Scientist: The nanobody covers a surface of strands, flanked by loops, on a bacterial Phage-Barnase-EndoU-ColicinE5/D-RelE like nuclease 2 domain-containing protein.

The target sequence is: MAFSVNGVPIRLTRERWFHIVENHDELAGRYDDVLSTIENPDLILQGYGGALLAVRGMGRLRYLVVVYKELSSDDGFVLSAYFTRKIDRRKAIWKRSS

The starting nanobody is: QVQLVESGGGSVQAGGSLRLSCAASGTTLRKKDVGWFRQAPGKEREGVAALFWVVDSTYYADSVKGRFTVSLDNAKNTVYLQMNSLKPEDTALYYCAATREPGGLGLEPDDFDYWGQGTQVTVSA

Backbone model:
């Protein structure tokens, strides 16, 4: 479980994690990186359908993206996670203070 | 060279159905985000439906939910839009689009890299 920048508890169940790694095998062994990205992102992007994308740079133009939802102030969950080289900063709704 | 070619458009009466196809060449659609957009005369191009590979999910505009279904046939490298219960307001030029990389869960035209030329759908009352 990780707390979002809004203080919302974000659940990552064992079943969801298994599903994520099945579809994104590059994430094997990166459970803690996924949780830390929710808690300490570089930025958060707005996705379609109410999804939030927590983004952390991983060096060399590679980003870890964690897709999650906040269902209420007291509940949220992880939908998916993946690495990418492309993010759209125009969709940022939150940025870490510089 | 990447090409997306739509087909299956045409004229139908309200309540009818059409199935649009978009065949890709020069790239594979597997592990990409793939979407359908439409543009009516005098209006902006709007997102209709998408397959977002990163979340293994389909998303639909509210105006088409329950009536349209997007699907991908990996073996044929073709994405489909099944359109049921068509209404006159569905009349538009329909485009398929794909991303170069999966990503952002965006359904705006700027989120997509490859585009087809479009196929016309006309729904009469």
């Amino acid at each position: 479980m990780a707390f979002s920048v809004n203080g919302v508890p974000i659940r990552l169940t064992r079943e969801r994690w298994f599903h994520i790694v099945e579809n994104h095998d590059e994430l094997a062994g990166r459970y803690d990186d996924v949780l830390s990205t929710i808690e300490n992102p570089d930025l958060i992007l707005q996705g379609y359908g109410g999804a939030l994308l927590a983004v952390r740079g991983m060096g060399r133009l590679r980003y870890l993206v964690v897709v999650y939802k906040e269902l209420s102030s007291d509940d949220g969950f992880v939908l998916s996670a993946y690495f990418t080289r492309k993010i759209d900063r125009r969709k940022a709704i939150w940025k870490r203070s510089s | 060279q990447v090409q997306l070619v739509e087909s299956g458009g045409g004229s139908v009466q309200a309540g009818g159905s059409l199935r649009l196809s978009c065949a890709a060449s020069g790239t594979t659609l597997r592990k990409k985000d793939v979407g359908w957009f439409r543009q009516a005369p005098g209006k902006e191009r709007e997102g209709v439906a998408a397959l977002f590979w990163v979340v293994d999910s389909t998303y639909y505009a509210d105006s088409v939910k329950g009536r349209f279904t997007v699907s991908l046939d990996n073996a044929k490298n073709t994405v489909y839009l099944q359109m049921n219960s068509l209404k006159p307001e569905d009349t538009a030029l329909y485009y398929c689009a794909a991303t170069r990389e999966p990503g952002g869960l965006g359904l705006e035209p700027d989120d997509f890299d490859y585009w087809g030329q479009g196929t016309q759908v006309t729904v009469s009352a």

How do they meet?

Colleague: Numbering each chain sequentially, the binder's CDR2 touches target His24, Tyr48, Val67, Ser80 and Tyr82. CDR3 also reaches Tyr48 and Val67, and forms salt bridges with target Lys86, Arg90 and Lys91. All structures and effects on binding here are computed, not measured.

Scientist: What does the substitution Tyr59Phe in the binder's CDR2 do?

Colleague: It outperforms the start by a wide margin in silico and is carried forward. Without its hydroxyl, the ring still rests against target Tyr48 and now reaches Gly49. Binder Phe52 also meets Tyr48, and framework Ala61 hydrogen-bonds to it through its backbone. A less polar ring probably settles better here.

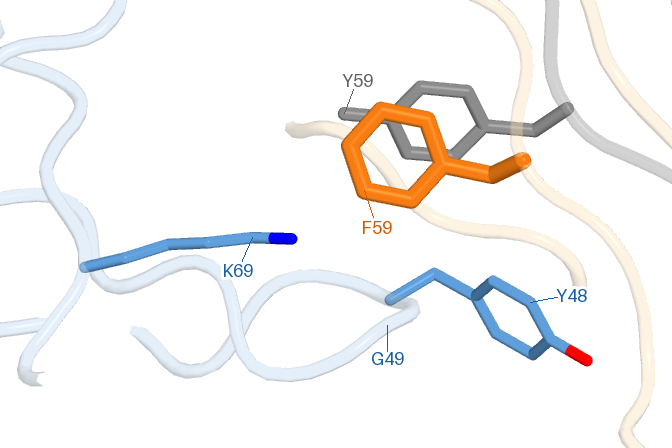
Tyr59Phe beside target Tyr48, Gly49 and Lys69, with the old side chain gray, the new one orange and target residues blue. Only one of the repeated predictions is pictured each time, with dashes for its possible hydrogen bonds; only those that persist from model to model count as bonds in the text.

Scientist: And Val55Ile, also in CDR2?

Colleague: Predicted binding is weaker than for the best design so far, so valine stays. Valine touches target Val67 and Ser80, while isoleucine keeps only Val67. The extra carbon may fit awkwardly in this version of the loop.

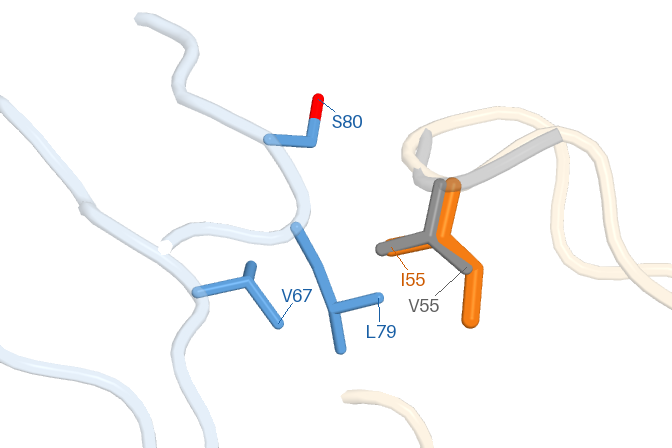
Val55Ile with target Val67, Leu79 and Ser80.

Scientist: What about Phe59Tyr/Asp110Gly, spanning CDR2 and CDR3?

Colleague: That design is far inferior by the score. Tyrosine loses target Gly49, and glycine gives up the aspartate's marginal contact with target Arg90. Binder Ala61 loses its bond to Tyr48 and Val55 leaves Ser80, although binder Glu101 and Asp113 gain polar contacts. Restoring the hydroxyl could explain the drop, leaving the effect of Asp110Gly unclear.

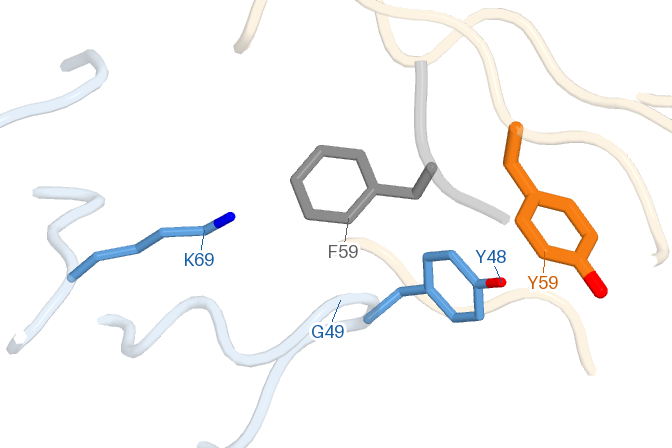
Phe59Tyr with target Tyr48, Gly49 and Lys69.

Scientist: How does Gly104Ser in CDR3 fare?

Colleague: It is expected to be a weaker binder, so glycine stays. The glycine's backbone hydrogen-bonds to target Tyr82, whereas serine only grazes Tyr82 and Leu53, and the bond passes to binder Gly103. A small polar side chain seems to shift the loop while offering little in return.

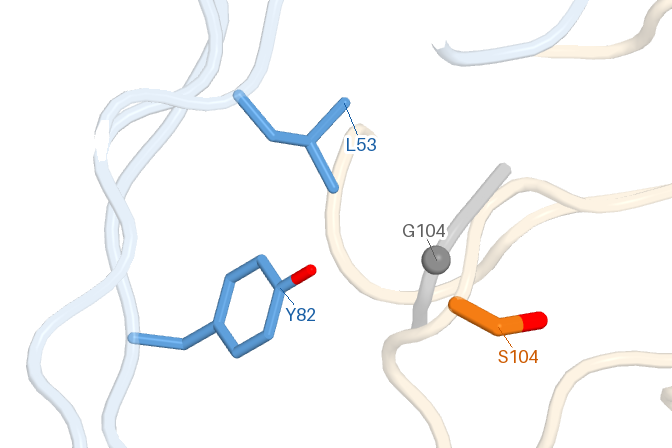
Gly104Ser with target Leu53 and Tyr82.

Scientist: What happens with Thr58Pro in CDR2?

Colleague: Predicted binding is stronger, making this the best design so far. Neither residue makes lasting contact with the target, but binder Asp56 now lies against and hydrogen-bonds to His19 in a target helix. Binder Val54 loses a backbone bond to His24, and Val55 leaves Val67 and Ser80. Proline restricts the backbone, so it may help indirectly by reshaping the loop.

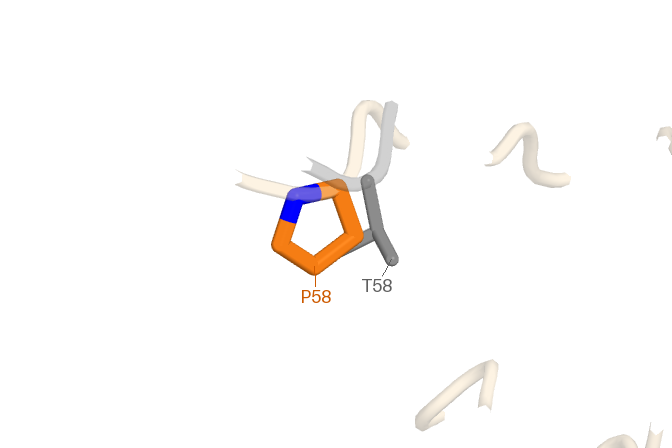
Thr58Pro, with no target residue close enough to be drawn.

Scientist: What about Val54Phe/Leu105Met, in CDR2 and CDR3?

Colleague: The design is about level by the score and is not kept. Phenylalanine retains valine's contacts with target His24 and Tyr82 and its backbone bond to Ser80. Methionine preserves the backbone pairing with target Tyr48 but trades Val67 for Leu53. Binder Phe59 also gains contact with Gly49.

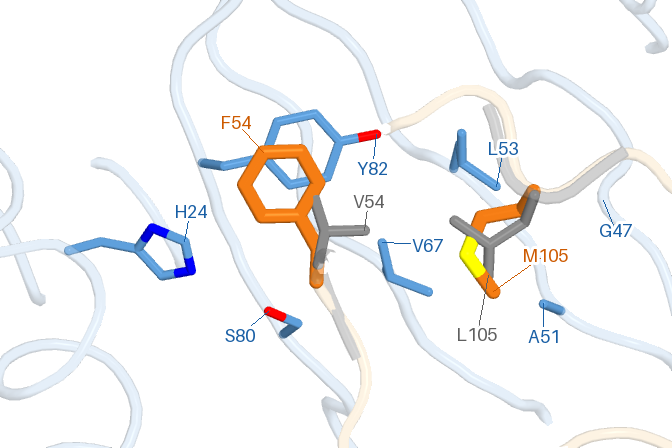
Val54Phe/Leu105Met with target residues including His24, Leu53, Val67, Ser80 and Tyr82.

Scientist: And Leu105Met alone?

Colleague: Predicted binding is essentially unchanged, so leucine stays. Methionine keeps the Tyr48 backbone bond and the Val67 contact, and adds target Ala51 and Leu53. Either hydrophobic side chain appears to serve, and more contacts need not mean a better design.

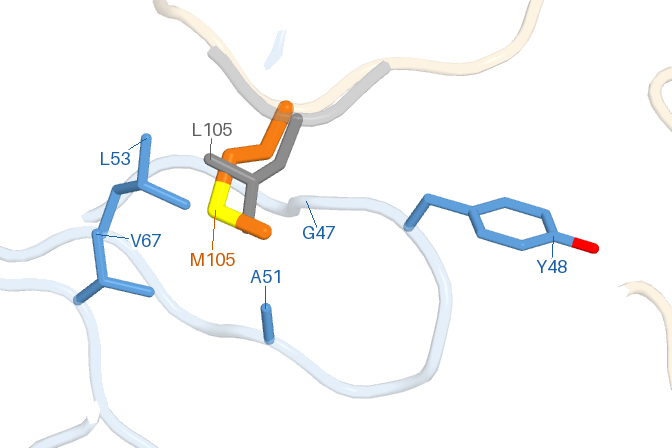
Leu105Met with target Gly47, Tyr48, Ala51, Leu53 and Val67.

Scientist: How does Val34Met/Phe59Tyr do, in CDR1 and CDR2?

Colleague: It underperforms badly in silico. In the best design so far, Val34 has no consistent target contact, while Phe59 sits against target Tyr48 and Ala51. The variant cannot be placed reliably, so its contacts are unknown. The returning hydroxyl is a suspect, but methionine may contribute.

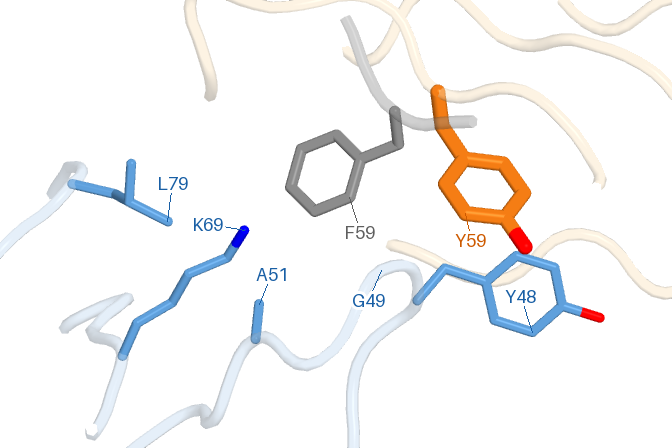
Phe59Tyr with target Tyr48, Gly49, Ala51, Lys69 and Leu79.

Scientist: And Phe59Tyr/Gly103Ser?

Colleague: Predicted binding is much weaker, with no dependable model of the complex. Besides changing the ring beside target Tyr48 and Ala51, this replaces a CDR3 glycine that just brushes target Tyr82. The serine's share of the loss cannot be separated out.

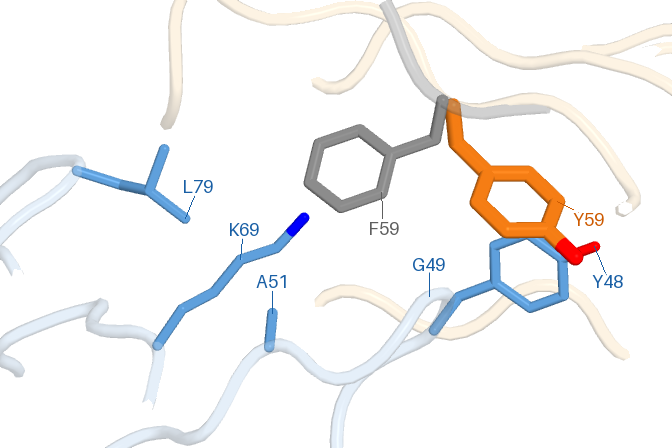
Phe59Tyr, laid onto the earlier design's pose, with target Tyr48, Gly49 and Ala51.

Scientist: What does Val55Tyr/Gly104Ile give?

Colleague: It is expected to be a far weaker binder, and its position on the target is uncertain. Before the change, Val55 touches target Leu79, and Gly104 skims Gln46, Gly47, Leu53 and Tyr82. Both substitutions add bulk, and this pair alone cannot show which is responsible.

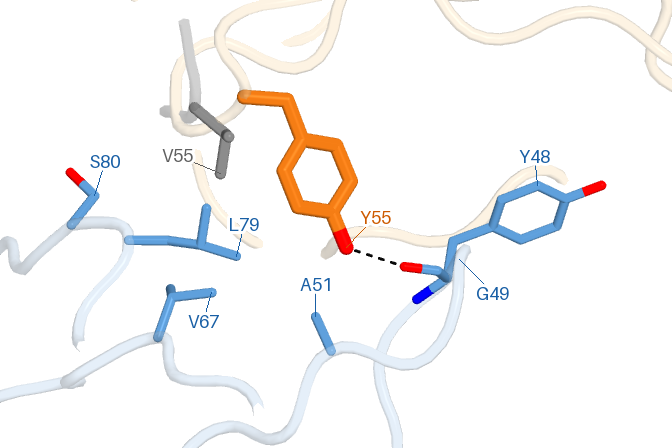
Val55Tyr with target residues including Val67, Leu79 and Ser80.

Scientist: What about Val54Tyr/Phe59Lys, both in CDR2?

Colleague: The design is greatly inferior by the score and yields no trustworthy arrangement. Val54 normally meets target His24, Ser80 and Tyr82. Lysine replaces the ring against target Tyr48 and Ala51 with a positive charge near target Lys69, which could be unfavorable, though the tyrosine may hurt too.

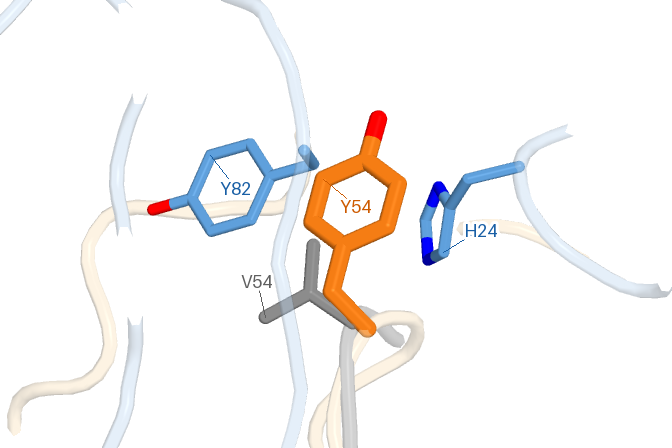
Val54Tyr, laid onto the earlier design's pose, with target His24 and Tyr82.

Scientist: How does Val54Phe do by itself?

Colleague: It performs about equally in silico, so valine stays. The contacts with target His24, Tyr82 and Ser80 persist, while binder Phe52 loses touch with Tyr48. The position seems to have room for a ring, and a backbone hydrogen bond can survive a change of side chain.

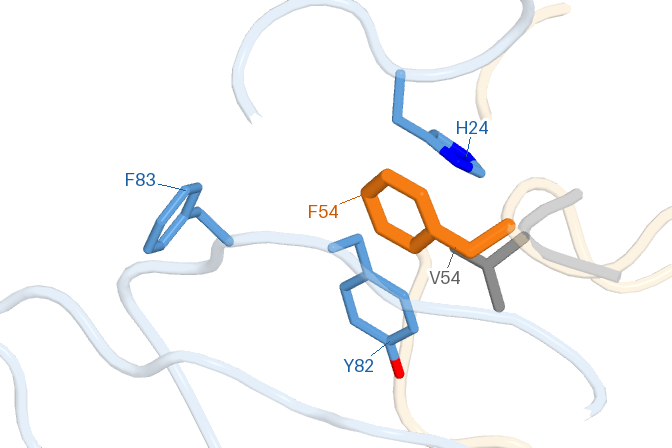
Val54Phe with target His24, Tyr82 and Phe83.

Scientist: And Leu107Tyr in CDR3?

Colleague: Predicted binding is far weaker. Leucine nestles against target Tyr48, while the tyrosine variant has no reliable placement. A larger, more polar side chain may not fit where several binder residues already surround Tyr48.

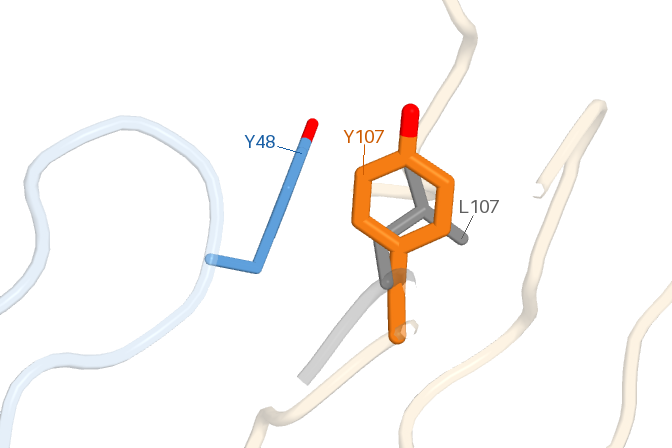
Leu107Tyr with target Tyr48.

Scientist: What comes of Phe59Asn/Asp111Thr, in CDR2 and CDR3?

Colleague: It underperforms heavily in silico, leaving the docking uncertain. The pair removes both the ring against target Tyr48 and Ala51 and the charge that forms a salt bridge with target Lys91. Either loss could matter.

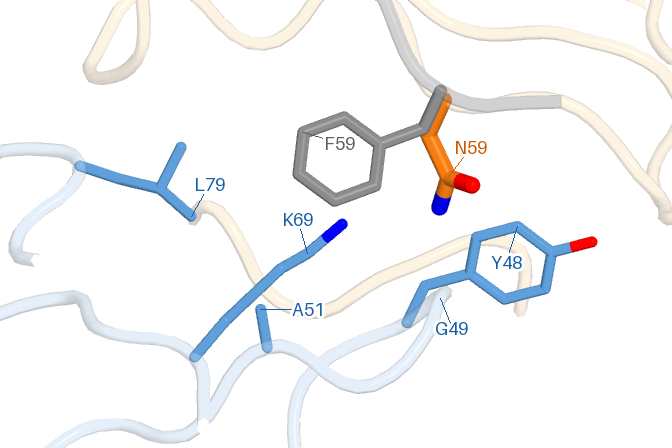
Phe59Asn, laid onto the earlier design's pose, with target Tyr48, Gly49 and Ala51.

Scientist: What about Phe59Glu?

Colleague: It is inferior by the score, so phenylalanine stays. Glutamate still touches target Tyr48 and forms a salt bridge with Lys69, but loses Ala51. Binder Gly104 also gains a backbone bond to Tyr82. These polar gains apparently do not make up for the nonpolar ring.

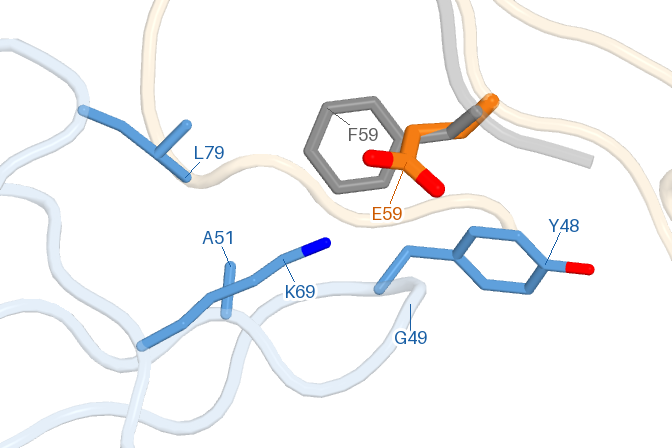
Phe59Glu with target residues including Tyr48, Ala51 and Lys69.

Scientist: And Asp111Gly?

Colleague: That design is expected to be a much weaker binder, and no convincing complex emerges. The aspartate lies near target Asp88, a like charge, but pairs with target Lys91. The salt bridge may outweigh that repulsion, or glycine may loosen CDR3.

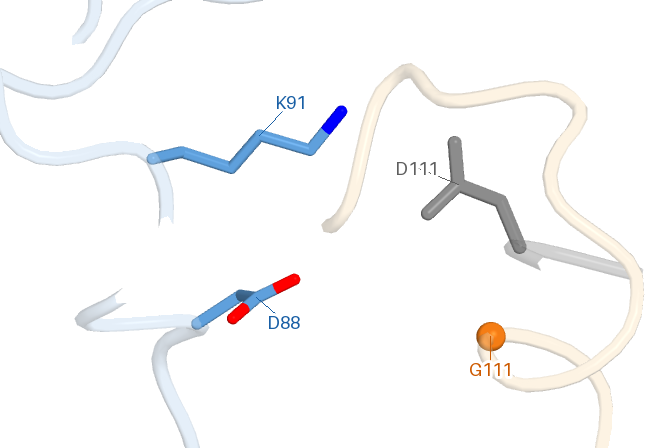
Asp111Gly with target Asp88 and Lys91.

Scientist: How does Val54Phe/Gly104Ile fare?

Colleague: It outperforms the best design so far in silico, and both substitutions are carried forward. Phe54 keeps the same target partners, and binder Phe59 gains Gly49. Where glycine made only glancing contacts, isoleucine lies against Ile87, Asp88 and Lys91 in a target loop. Since Val54Phe alone is neutral, isoleucine probably supplies the gain, at least alongside Phe54, by offering nonpolar surface that serine lacks. That also points to the tyrosine as the likelier problem in Val55Tyr/Gly104Ile.

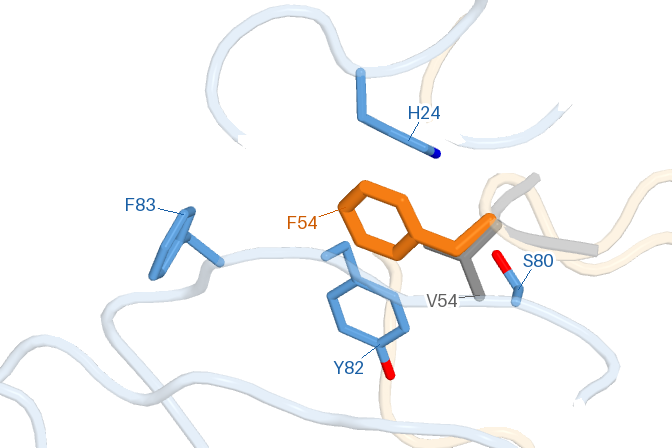
Val54Phe with target His24, Ser80, Tyr82 and Phe83.

Scientist: What about Val34Leu/Val55Ile, in CDR1 and CDR2?

Colleague: Predicted binding is stronger, and both are kept. Like valine, Leu34 makes no persistent target contact. Ile55 holds target Leu79 and adds Val67, both suitable hydrophobic partners. Val55Ile alone underperforms in silico in the earlier design, so the intervening substitutions or Leu34 may alter its fit. Neither member of this pair can take sole credit.

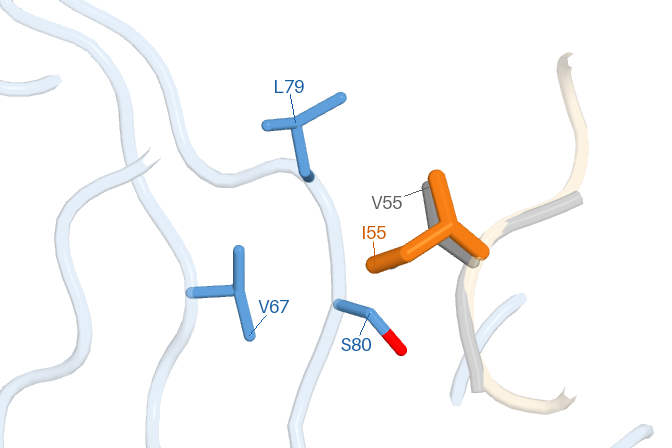
Val55Ile with target Val67, Leu79 and Ser80.

Scientist: Which design is best overall?

Colleague: That one, carrying Val34Leu/Val54Phe/Val55Ile/Thr58Pro/Tyr59Phe/Gly104Ile. Its predicted binding is far stronger than the start's, and its interface is modelled with confidence.

Its sequence is: QVQLVESGGGSVQAGGSLRLSCAASGTTLRKKDLGWFRQAPGKEREGVAALFWFIDSPFYADSVKGRFTVSLDNAKNTVYLQMNSLKPEDTALYYCAATREPGILGLEPDDFDYWGQGTQVTVSA

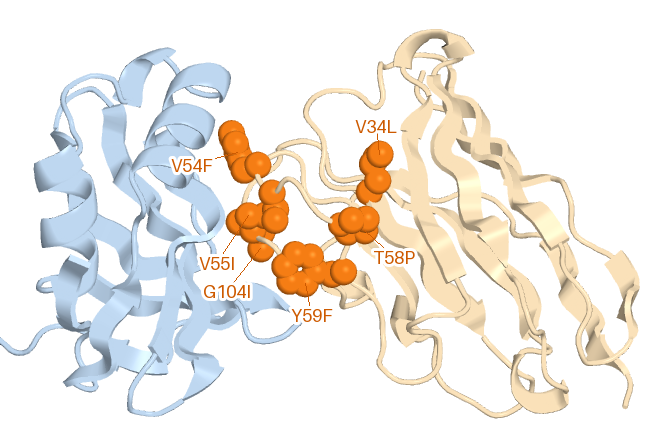
The whole final complex, with the target pale blue, the binder pale orange and side chains that differ from the start as orange spheres.

Scientist: So what does this target want from a binder?

Colleague: The predictions favor nonpolar side chains around target Tyr48: phenylalanine at binder position 59, supported by Phe52 and Leu107, with backbone bonds from Ala61 and Leu105. Position 105 takes leucine or methionine, and position 54 takes valine or phenylalanine against target His24 and Tyr82. Isoleucine at 104 suits the target loop around Ile87, while an aliphatic residue at 55 covers Val67 and Leu79, its best size depending on context.

They also favor acidic residues at the edges, with binder Asp111 facing target Lys91 and Asp56 facing Arg16 and His19. Proline at 58 seems to help through loop shape. The choices they disfavor are polar or charged residues at 59, serine at 104, tyrosine at 107 and probably at 55, and removal of the aspartate at 111.